# Fitting a minibinder to an MnmC-like methyltransferase domain

The surface our binder covers, on a bacterial MnmC-like methyltransferase domain-containing protein, combines a hydrophobic stretch of helices and loops with several acidic side chains. The binder has 64 residues and meets it with two helices.

Target: MNSRSHYSEDQLAVLGCAHLRDVPGARVLVGGLGMGFTLRAALDVLGPDATVEVAELLEAVVEWNRGPLGHLASHPLSDARAWVRIEDVQRTLACQADRYDAILLDVDNGPAAFTSSANGALYTEEGLRLVAKALRARGMLAVWSAFDDGAFTRRLRDAGFVARKKRVPPRLGVNCSHVVWLATKA

Starting binder: DDDDDDDRVRRRARRLLRRYNGDYFDDLPDINLDDFSAEELIEVIALYLDGGSPSDIEYFLRNR

Computed backbone of the complex, before any changes:
């Protein structure tokens, strides 16, 4: 049984929202819905007045989370604090300034896989500038990846973030790691 | 348009399956995930994460 196969997705939200537990009215963007695990973890961390926007490009993924897959993350889309945007997260970010206290990204298995994906610009310096613009002062960017990528740490720093990297296992007790970058505006 | 959307949805389902089922399919070399619809692939994901046995998953894949 692999009930903890999503620990690193949970930790994306736990680490990215850690400073928001006691912040009334926190606003968080989740880029990439996937199986809903990061969204569920964010909702569990945040207070009752928080807003969690979720950008997911494919309507089918939203439908899966409302239907046959919804029970796996305890129906996070049924939470009144969750708001779905069926759109590319990069387009969501392009229209925003000083809006989010945290932005949690789990798109295309991370930056290392990014160069072969249709979401082309998100993890470039240009995409990261959109993230920086959309974050409030002291806002946190958290990025999930199945793989380490030293070039991405540099890219975060070149975009003006103070960034660190944390290795997080896919489940407790295993010796392999996913990566979470945690970045604040300098 | 519809064909492109179906391809994108199926690729997403396959990516999700690979994330949670990992190397499981390396032991089933006669199963080609390209032969399955997105809906069939998400049923496998749900079966796996609900604690389905390897034999339950193999039975599902071979009887579709």
């Amino acid at each position: 049984m692999n009930s903890r196969s999503h620990y690193s997705e949970d930790q994306l939200a736990v680490l990215g929202c850690a400073h928001l537990r006691d912040v009334p009215g926190a606003r968080v963007l989740v880029g990439g819905l996937g199986m809903g695990f990061t969204l569920r973890a964010a909702l569990d961390v945040l207070g009752p007045d928080a807003t969690v926007e979720v950008a997911e490009l494919l309507e089918a993924v939203v439908e899966w989370n409302r239907g046959p897959l919804g029970h796996l993350a305890s129906h996070p889309l049924s939470d009144a604090r969750a708001w779905v945007r069926i759109e590319d997260v990069q387009r969501t970010l392009a229209c925003q300034a000083d809006r989010y206290d945290a932005i949690l990204l789990d798109v295309d298995n991370g930056p290392a896989a990014f160069t072969s994906s249709a979401n082309g610009a998100l993890y470039t310096e240009e995409g990261l500038r959109l993230v920086a613009k959309a974050l409030r002062a002291r806002g946190m960017l958290a990025v999930w990846s199945a793989f380490d990528d030293g070039a991405f740490t540099r890219r975060l720093r070149d975009a003006g973030f103070v960034a660190r990297k944390k290795r997080v296992p896919p489940r407790l007790g295993v010796n392999c790691s996913h990566v979470v970058w945690l970045a604040t505006k300098a | 348009d519809d064909d492109d959307d179906d391809d994108r949805v199926r690729r997403r389902a396959r990516r999700l399956l690979r994330r949670y089922n990992g190397d499981y399919f390396d032991d089933l070399p006669d199963i080609n995930l390209d032969d399955f619809s997105a809906e069939e692939l998400i049923e496998v994901i749900a079966l796996y994460l609900d604690g389905g046995s390897p034999s339950d998953i193999e039975y599902f894949l071979r009887n579709r």

The binder's first helix runs past target L58, W64 and M35, offering arginines to E56, D108, D106 and E9. Its second helix reaches target F37, L69, H71 and L72.

All structures and outcomes here are computed, so every verdict on binding is a prediction, not a measurement. Each variant mutates the baseline, the best binder so far, and is carried forward only if it beats it.

## 1. What do R12->S and Y48->D do?

Binder R12 forms a salt bridge with target E56 and lies against L58 and V61. Binder Y48 hydrogen-bonds to target N2.

Result: The modelled interaction gets weaker. S12 only grazes the target, and D48 rests on target S3 instead. Losing the salt bridge, the hydrogen bond or both probably explains it.

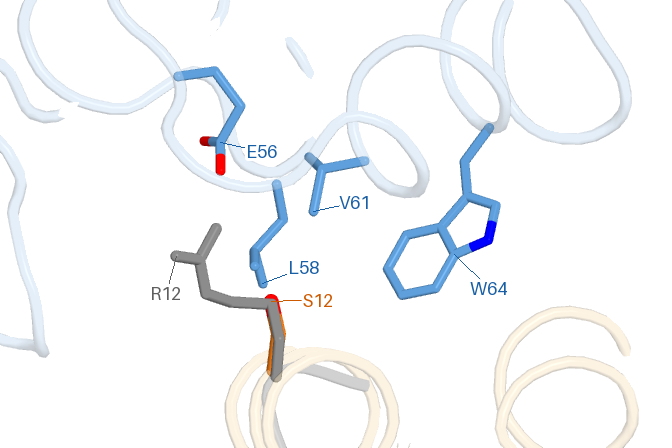
R12->S near target E56, L58 and V61, with the old side chain gray, the new one orange and target residues blue. Each close-up shows one of several predicted models, with close polar atoms joined by dashes; the text follows the consensus of the predictions, so the two can differ.

## 2. How do R11->A, Y24->M and L49->F fare?

Binder R11 and Y24 have no lasting target contacts, while L49 sits against target F37 and L72.

Result: The predicted effect is positive, and all three mutations enter the baseline. F49 keeps both partners and adds target M1 and M35. The larger ring plausibly fills this hydrophobic patch better, though A11 and M24, still out of contact, may contribute indirectly.

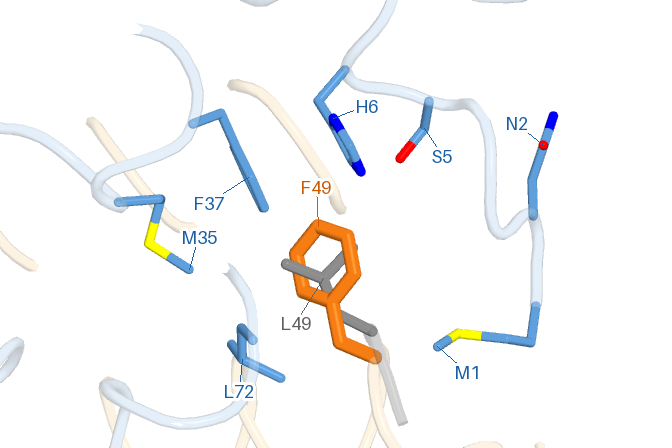
L49->F among target M1, M35, F37 and L72.

## 3. What about R8->M, R12->Y and A46->F?

In this baseline, binder R8 brushes target L57 and L58, R12 pairs with E56, and A46 skims P68 and L69.

Result: The variant is far inferior by the predicted score. M8 meets target L58, Y12 hydrogen-bonds to the G34 backbone, and F46 reaches L69, H71 and L72. But the E56 salt bridge goes, and binder A13 and L16 leave target W64, suggesting that the added bulk unseats the first helix.

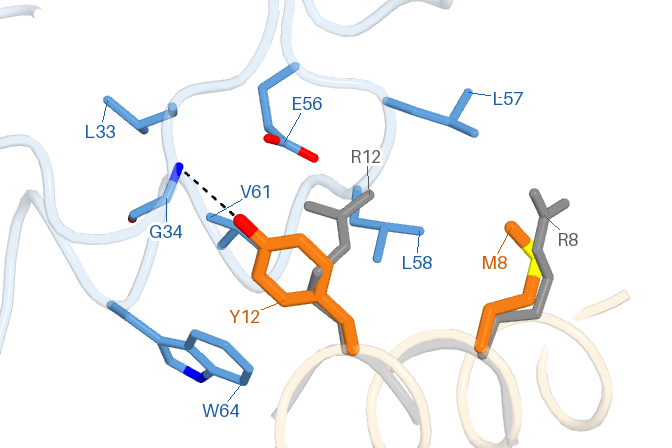
R12->Y and R8->M near target G34, E56 and L58.

## 4. What comes of N21->M and A46->V?

Binder N21 has no steady partner, and A46 is only just within reach of target P68 and L69.

Result: The modelled interaction gets stronger, so both mutations join the baseline. V46 settles against target P68, and binder Y20 picks up target S5. Valine may close a small hydrophobic gap, although M21, which stays out of contact, cannot be ruled out.

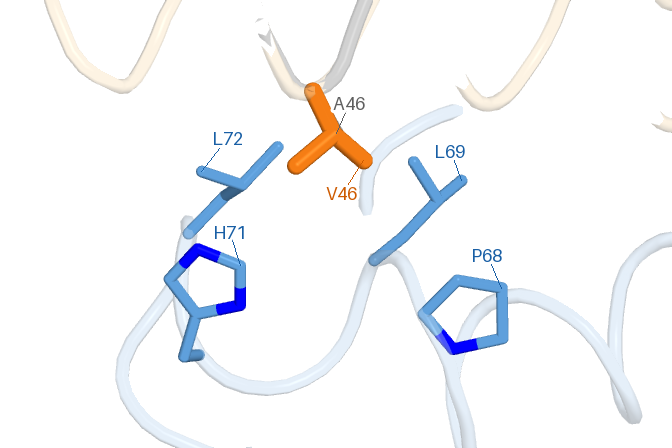
A46->V beside target P68 and L69.

## 5. What happens with R12->N, I45->L and D50->L?

Binder R12 pairs with target E56, I45 touches M35, and D50 hydrogen-bonds to H71.

Result: The predicted effect is strongly negative. No reliable pose emerges, so contacts cannot explain it, but removing two polar anchors is a plausible cause.

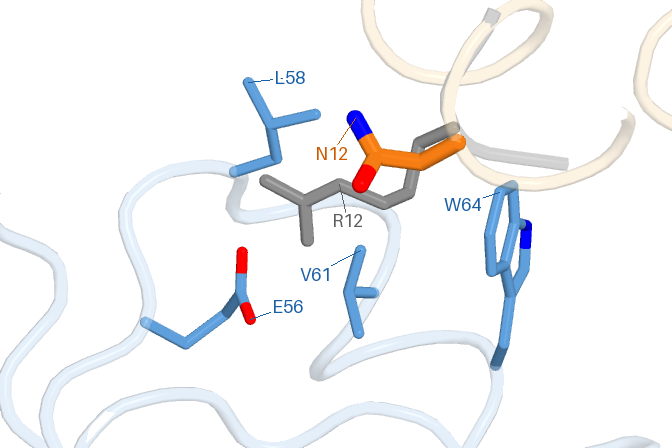
R12->N laid onto the baseline pose, near target E56, L58 and V61.

## 6. How do R12->I and A13->K compare?

Binder R12 spans target E56, L58 and V61, while little A13 lies against W64.

Result: The modelled interaction gets much weaker. Both new residues touch target W64, but binder L16 loses W64 and G34. Isoleucine cannot pair with E56, and lysine may crowd a spot that suits alanine.

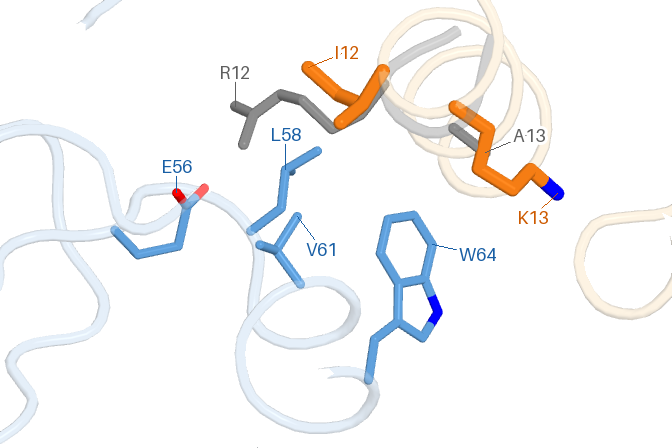
R12->I and A13->K near target E56, L58 and W64.

## 7. What do R19->Y, Y20->N and D50->I bring?

Binder R19 forms salt bridges with target E9 and D106, hydrogen-bonds to N109 and the D108 backbone, and leans on W144. Binder Y20 hydrogen-bonds to target E9 and touches S5, M35 and F37; D50 bonds to H71.

Result: By the predicted score this variant is far inferior, with no dependable pose. Stripping out so much polar pairing is the likely cause, though the blame cannot be divided.

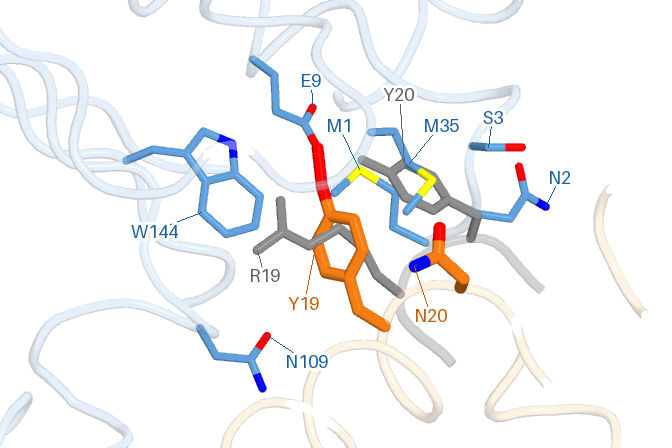
R19->Y and Y20->N near target E9, M35 and W144.

## 8. Where do V9->S, I42->F and D50->E lead?

Binder V9 rests on target A60 and W64, and I42 on W64, P68 and L69. Binder D50 bonds to target H71.

Result: The predicted effect is negative. E50 keeps the hydrogen bond, but S9 loses target W64 and F42 loses P68. Poorer hydrophobic fit around W64 seems the likeliest reason.

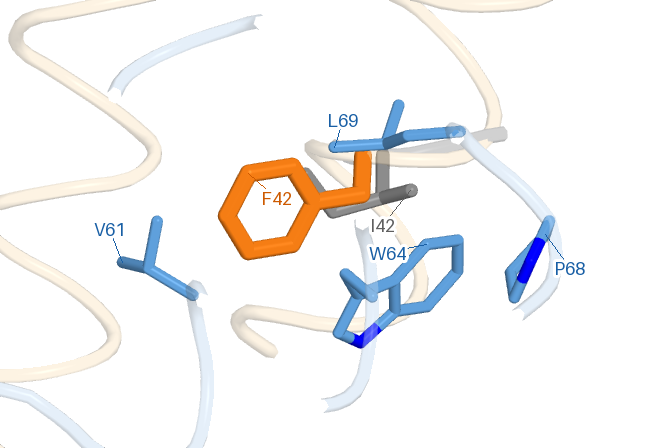
I42->F among target W64, P68 and L69.

## 9. What follows from Y20->F and V46->N?

Binder Y20 hydrogen-bonds to target E9 beside M35 and F37, and V46 contacts P68.

Result: The modelled interaction is much weaker, and the binder adopts a different pose. F20 now meets target M35, W64 and L69, while N46 hydrogen-bonds to W64. The tyrosine hydroxyl, the hydrophobic valine or both may help hold the original placement.

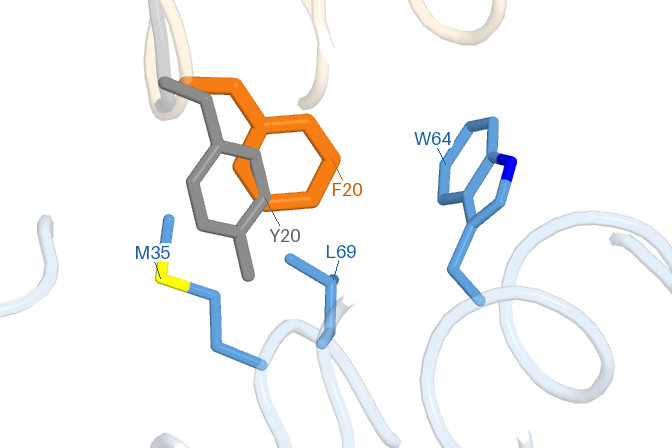
Y20->F near target M35, W64 and L69, with the old binder laid onto the variant's pose.

## 10. What do D4->E and V9->A change?

Binder D4 has no steady contact, whereas V9 touches target A60 and W64.

Result: The predicted effect is strongly negative. The pose shifts, A9 merely grazes target L57 and L58, and binder A13 leaves W64. With E4 still out of contact, the lost valine bulk is the main suspect.

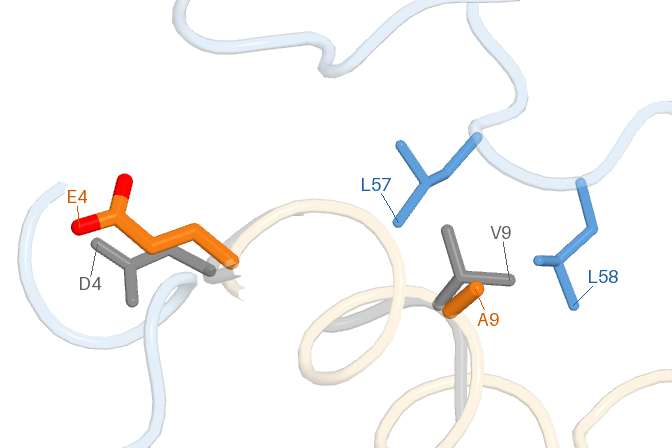
V9->A and D4->E with target L57 and L58, the old binder laid onto the variant's pose.

## 11. How do R12->K, L16->Y and I42->W perform?

Binder R12 contacts target E56, L58 and V61. Binder L16 sits on target G34, M35 and W64, and I42 on W64, P68 and L69.

Result: The variant is inferior by the predicted score. K12 keeps the salt bridge but loses target V61, Y16 loses W64, and W42 trades P68 for M35. Preserving charge apparently does not make up for altered shape at these three sites.

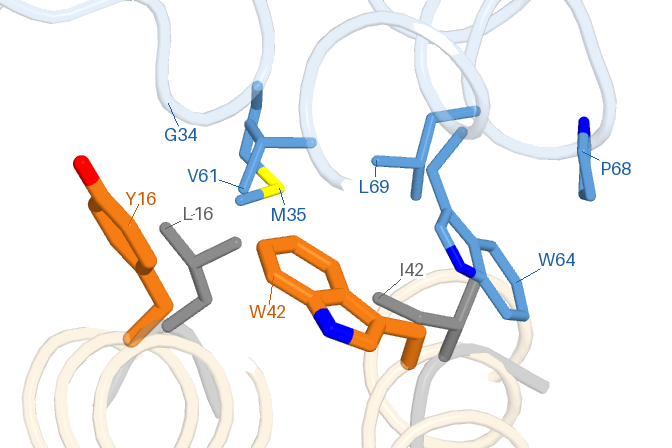
I42->W and L16->Y around target M35, W64 and L69.

## 12. What about R8->Y and L16->F?

Binder R8 lies along target L58, and L16 nestles among G34, M35 and W64.

Result: The modelled interaction gets far weaker. In a shifted pose, Y8 has no steady partner and F16 touches only target A60. A rigid ring may fit poorly in leucine's place, though Y8 could share the blame.

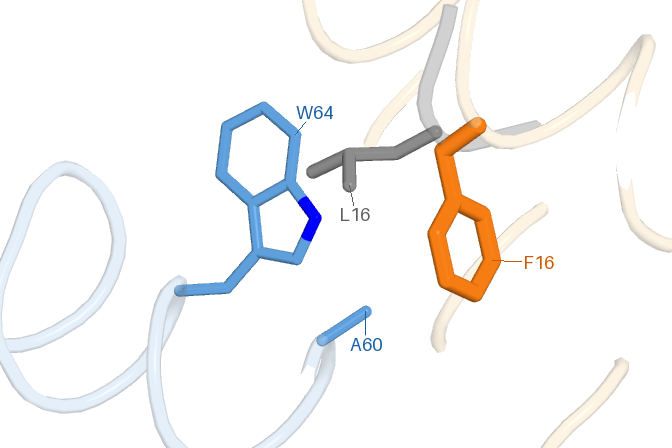
L16->F near target A60 and W64, with the old binder laid onto the variant's pose.

## 13. What happens with R15->F, R19->Y and D50->P?

Binder R15 pairs with target D108, R19 with E9 and D106, and D50 with H71.

Result: The predicted effect is heavily negative, and no trustworthy pose is found. Uncharged rings cannot replace salt bridges, and proline may distort the second helix; either could be responsible.

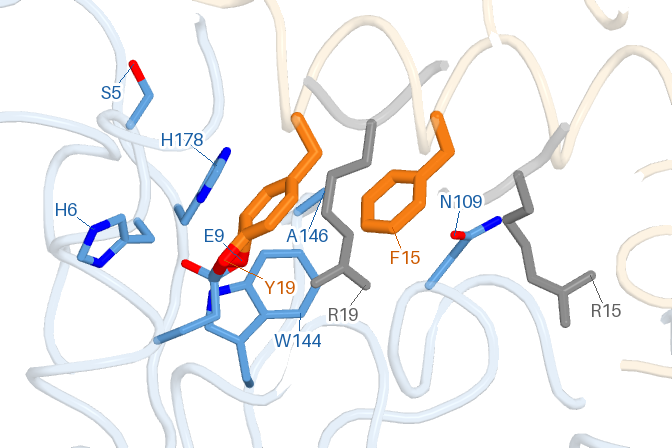
R19->Y and R15->F near target E9, N109 and W144.

## 14. How do R8->K, L16->M and F49->W fare?

Binder R8 touches target L58, and L16 touches G34, M35 and W64. Binder F49 lies on target M35, F37 and L72.

Result: The modelled interaction is about unchanged, so the baseline stays. W49 adds target R4, S5 and H6, while K8 loosens from L58 and flexible M16 keeps M35 and W64 but loses G34. Each swap may be tolerated, or gains and losses may cancel.

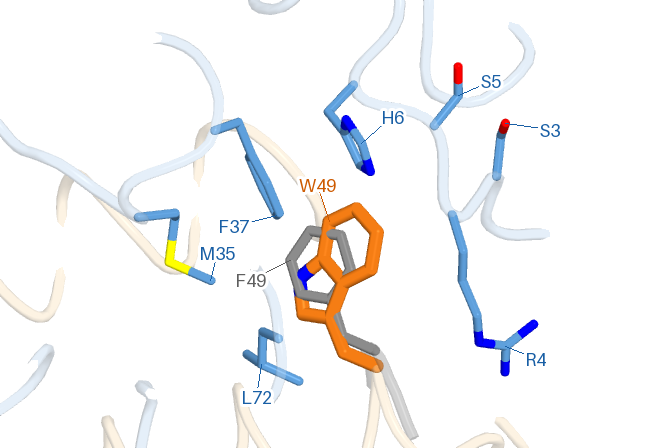
F49->W near target R4, S5, H6, M35 and F37.

## 15. What comes of D50->E and G52->A?

Binder D50 hydrogen-bonds to target H71, and G52 sits in a loop without steady contacts.

Result: The predicted effect is roughly neutral, and neither mutation is kept. E50 retains the bond and A52 stays clear of the target, suggesting that either acid can serve H71.

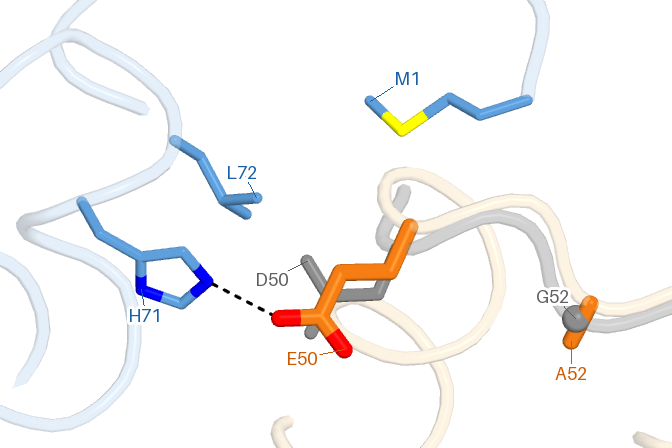
D50->E and G52->A with target H71 and L72.

## 16. What do V9->A and S53->T do?

Binder V9 contacts target A60 and W64, while loop residue S53 has no regular partner.

Result: This variant is far inferior by the predicted score. T53 makes no contact, the pose slides, and A9 again only brushes target L57 and L58. Seeing this with two different companion mutations points to V9->A as the cause.

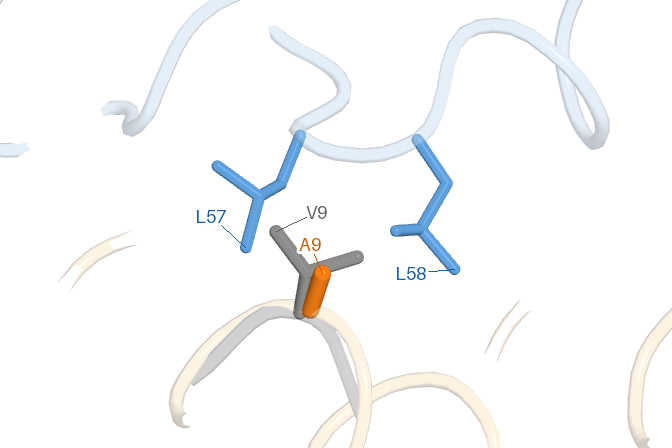
V9->A near target L57 and L58, with the old binder laid onto the variant's pose.

## 17. Where do R15->G, R19->K and I42->L lead?

Binder R15 pairs with target D108, and R19 engages E9, D106, D108, N109 and W144. Binder I42 touches target W64, P68 and L69.

Result: The modelled interaction gets much weaker, and the pose shifts. K19 keeps both salt bridges but not the additional hydrogen bonds, G15 offers only a backbone bond to target N109, and L42 leaves P68 and L69. Glycine may also loosen the helix, so several causes are plausible.

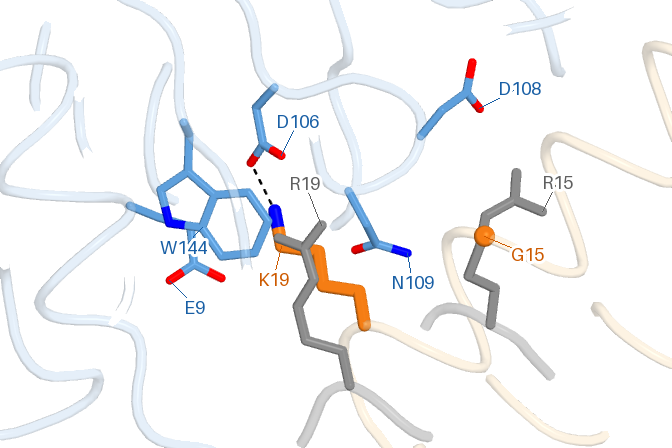
R19->K and R15->G near target E9, D106, D108 and N109.

## What this target wants

The best design is variant 4, which carries R11->A, N21->M, Y24->M, A46->V and L49->F. It is superior to the start by the predicted score, with a confidently modelled interface.

Final binder: DDDDDDDRVRARARRLLRRYMGDMFDDLPDINLDDFSAEELIEVIVLYFDGGSPSDIEYFLRNR

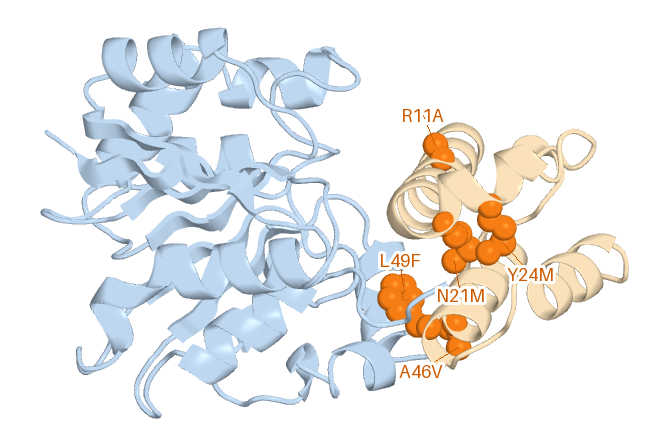
The final complex, with the target pale blue, the binder pale orange and side chains that differ from the start as orange spheres.

The predictions favor arginines at binder positions 12, 15 and 19, facing target E56, D108 and the E9/D106 pair. They also favor binder Y20, whose hydroxyl can reach target E9, and an acid at position 50 for target H71.

Around target W64, the predictions favor compact hydrophobic residues: binder V9, A13, L16 and I42, with methionine apparently tolerated at 16. Binder V46 suits target P68, while position 49 has room for an aromatic ring against target M35, F37 and L72.

The changes to avoid are shrinking binder V9, putting rings at 16, 42 or 46, and removing the charged anchors. Because the mutations always come in groups, these preferences for single positions remain inferences.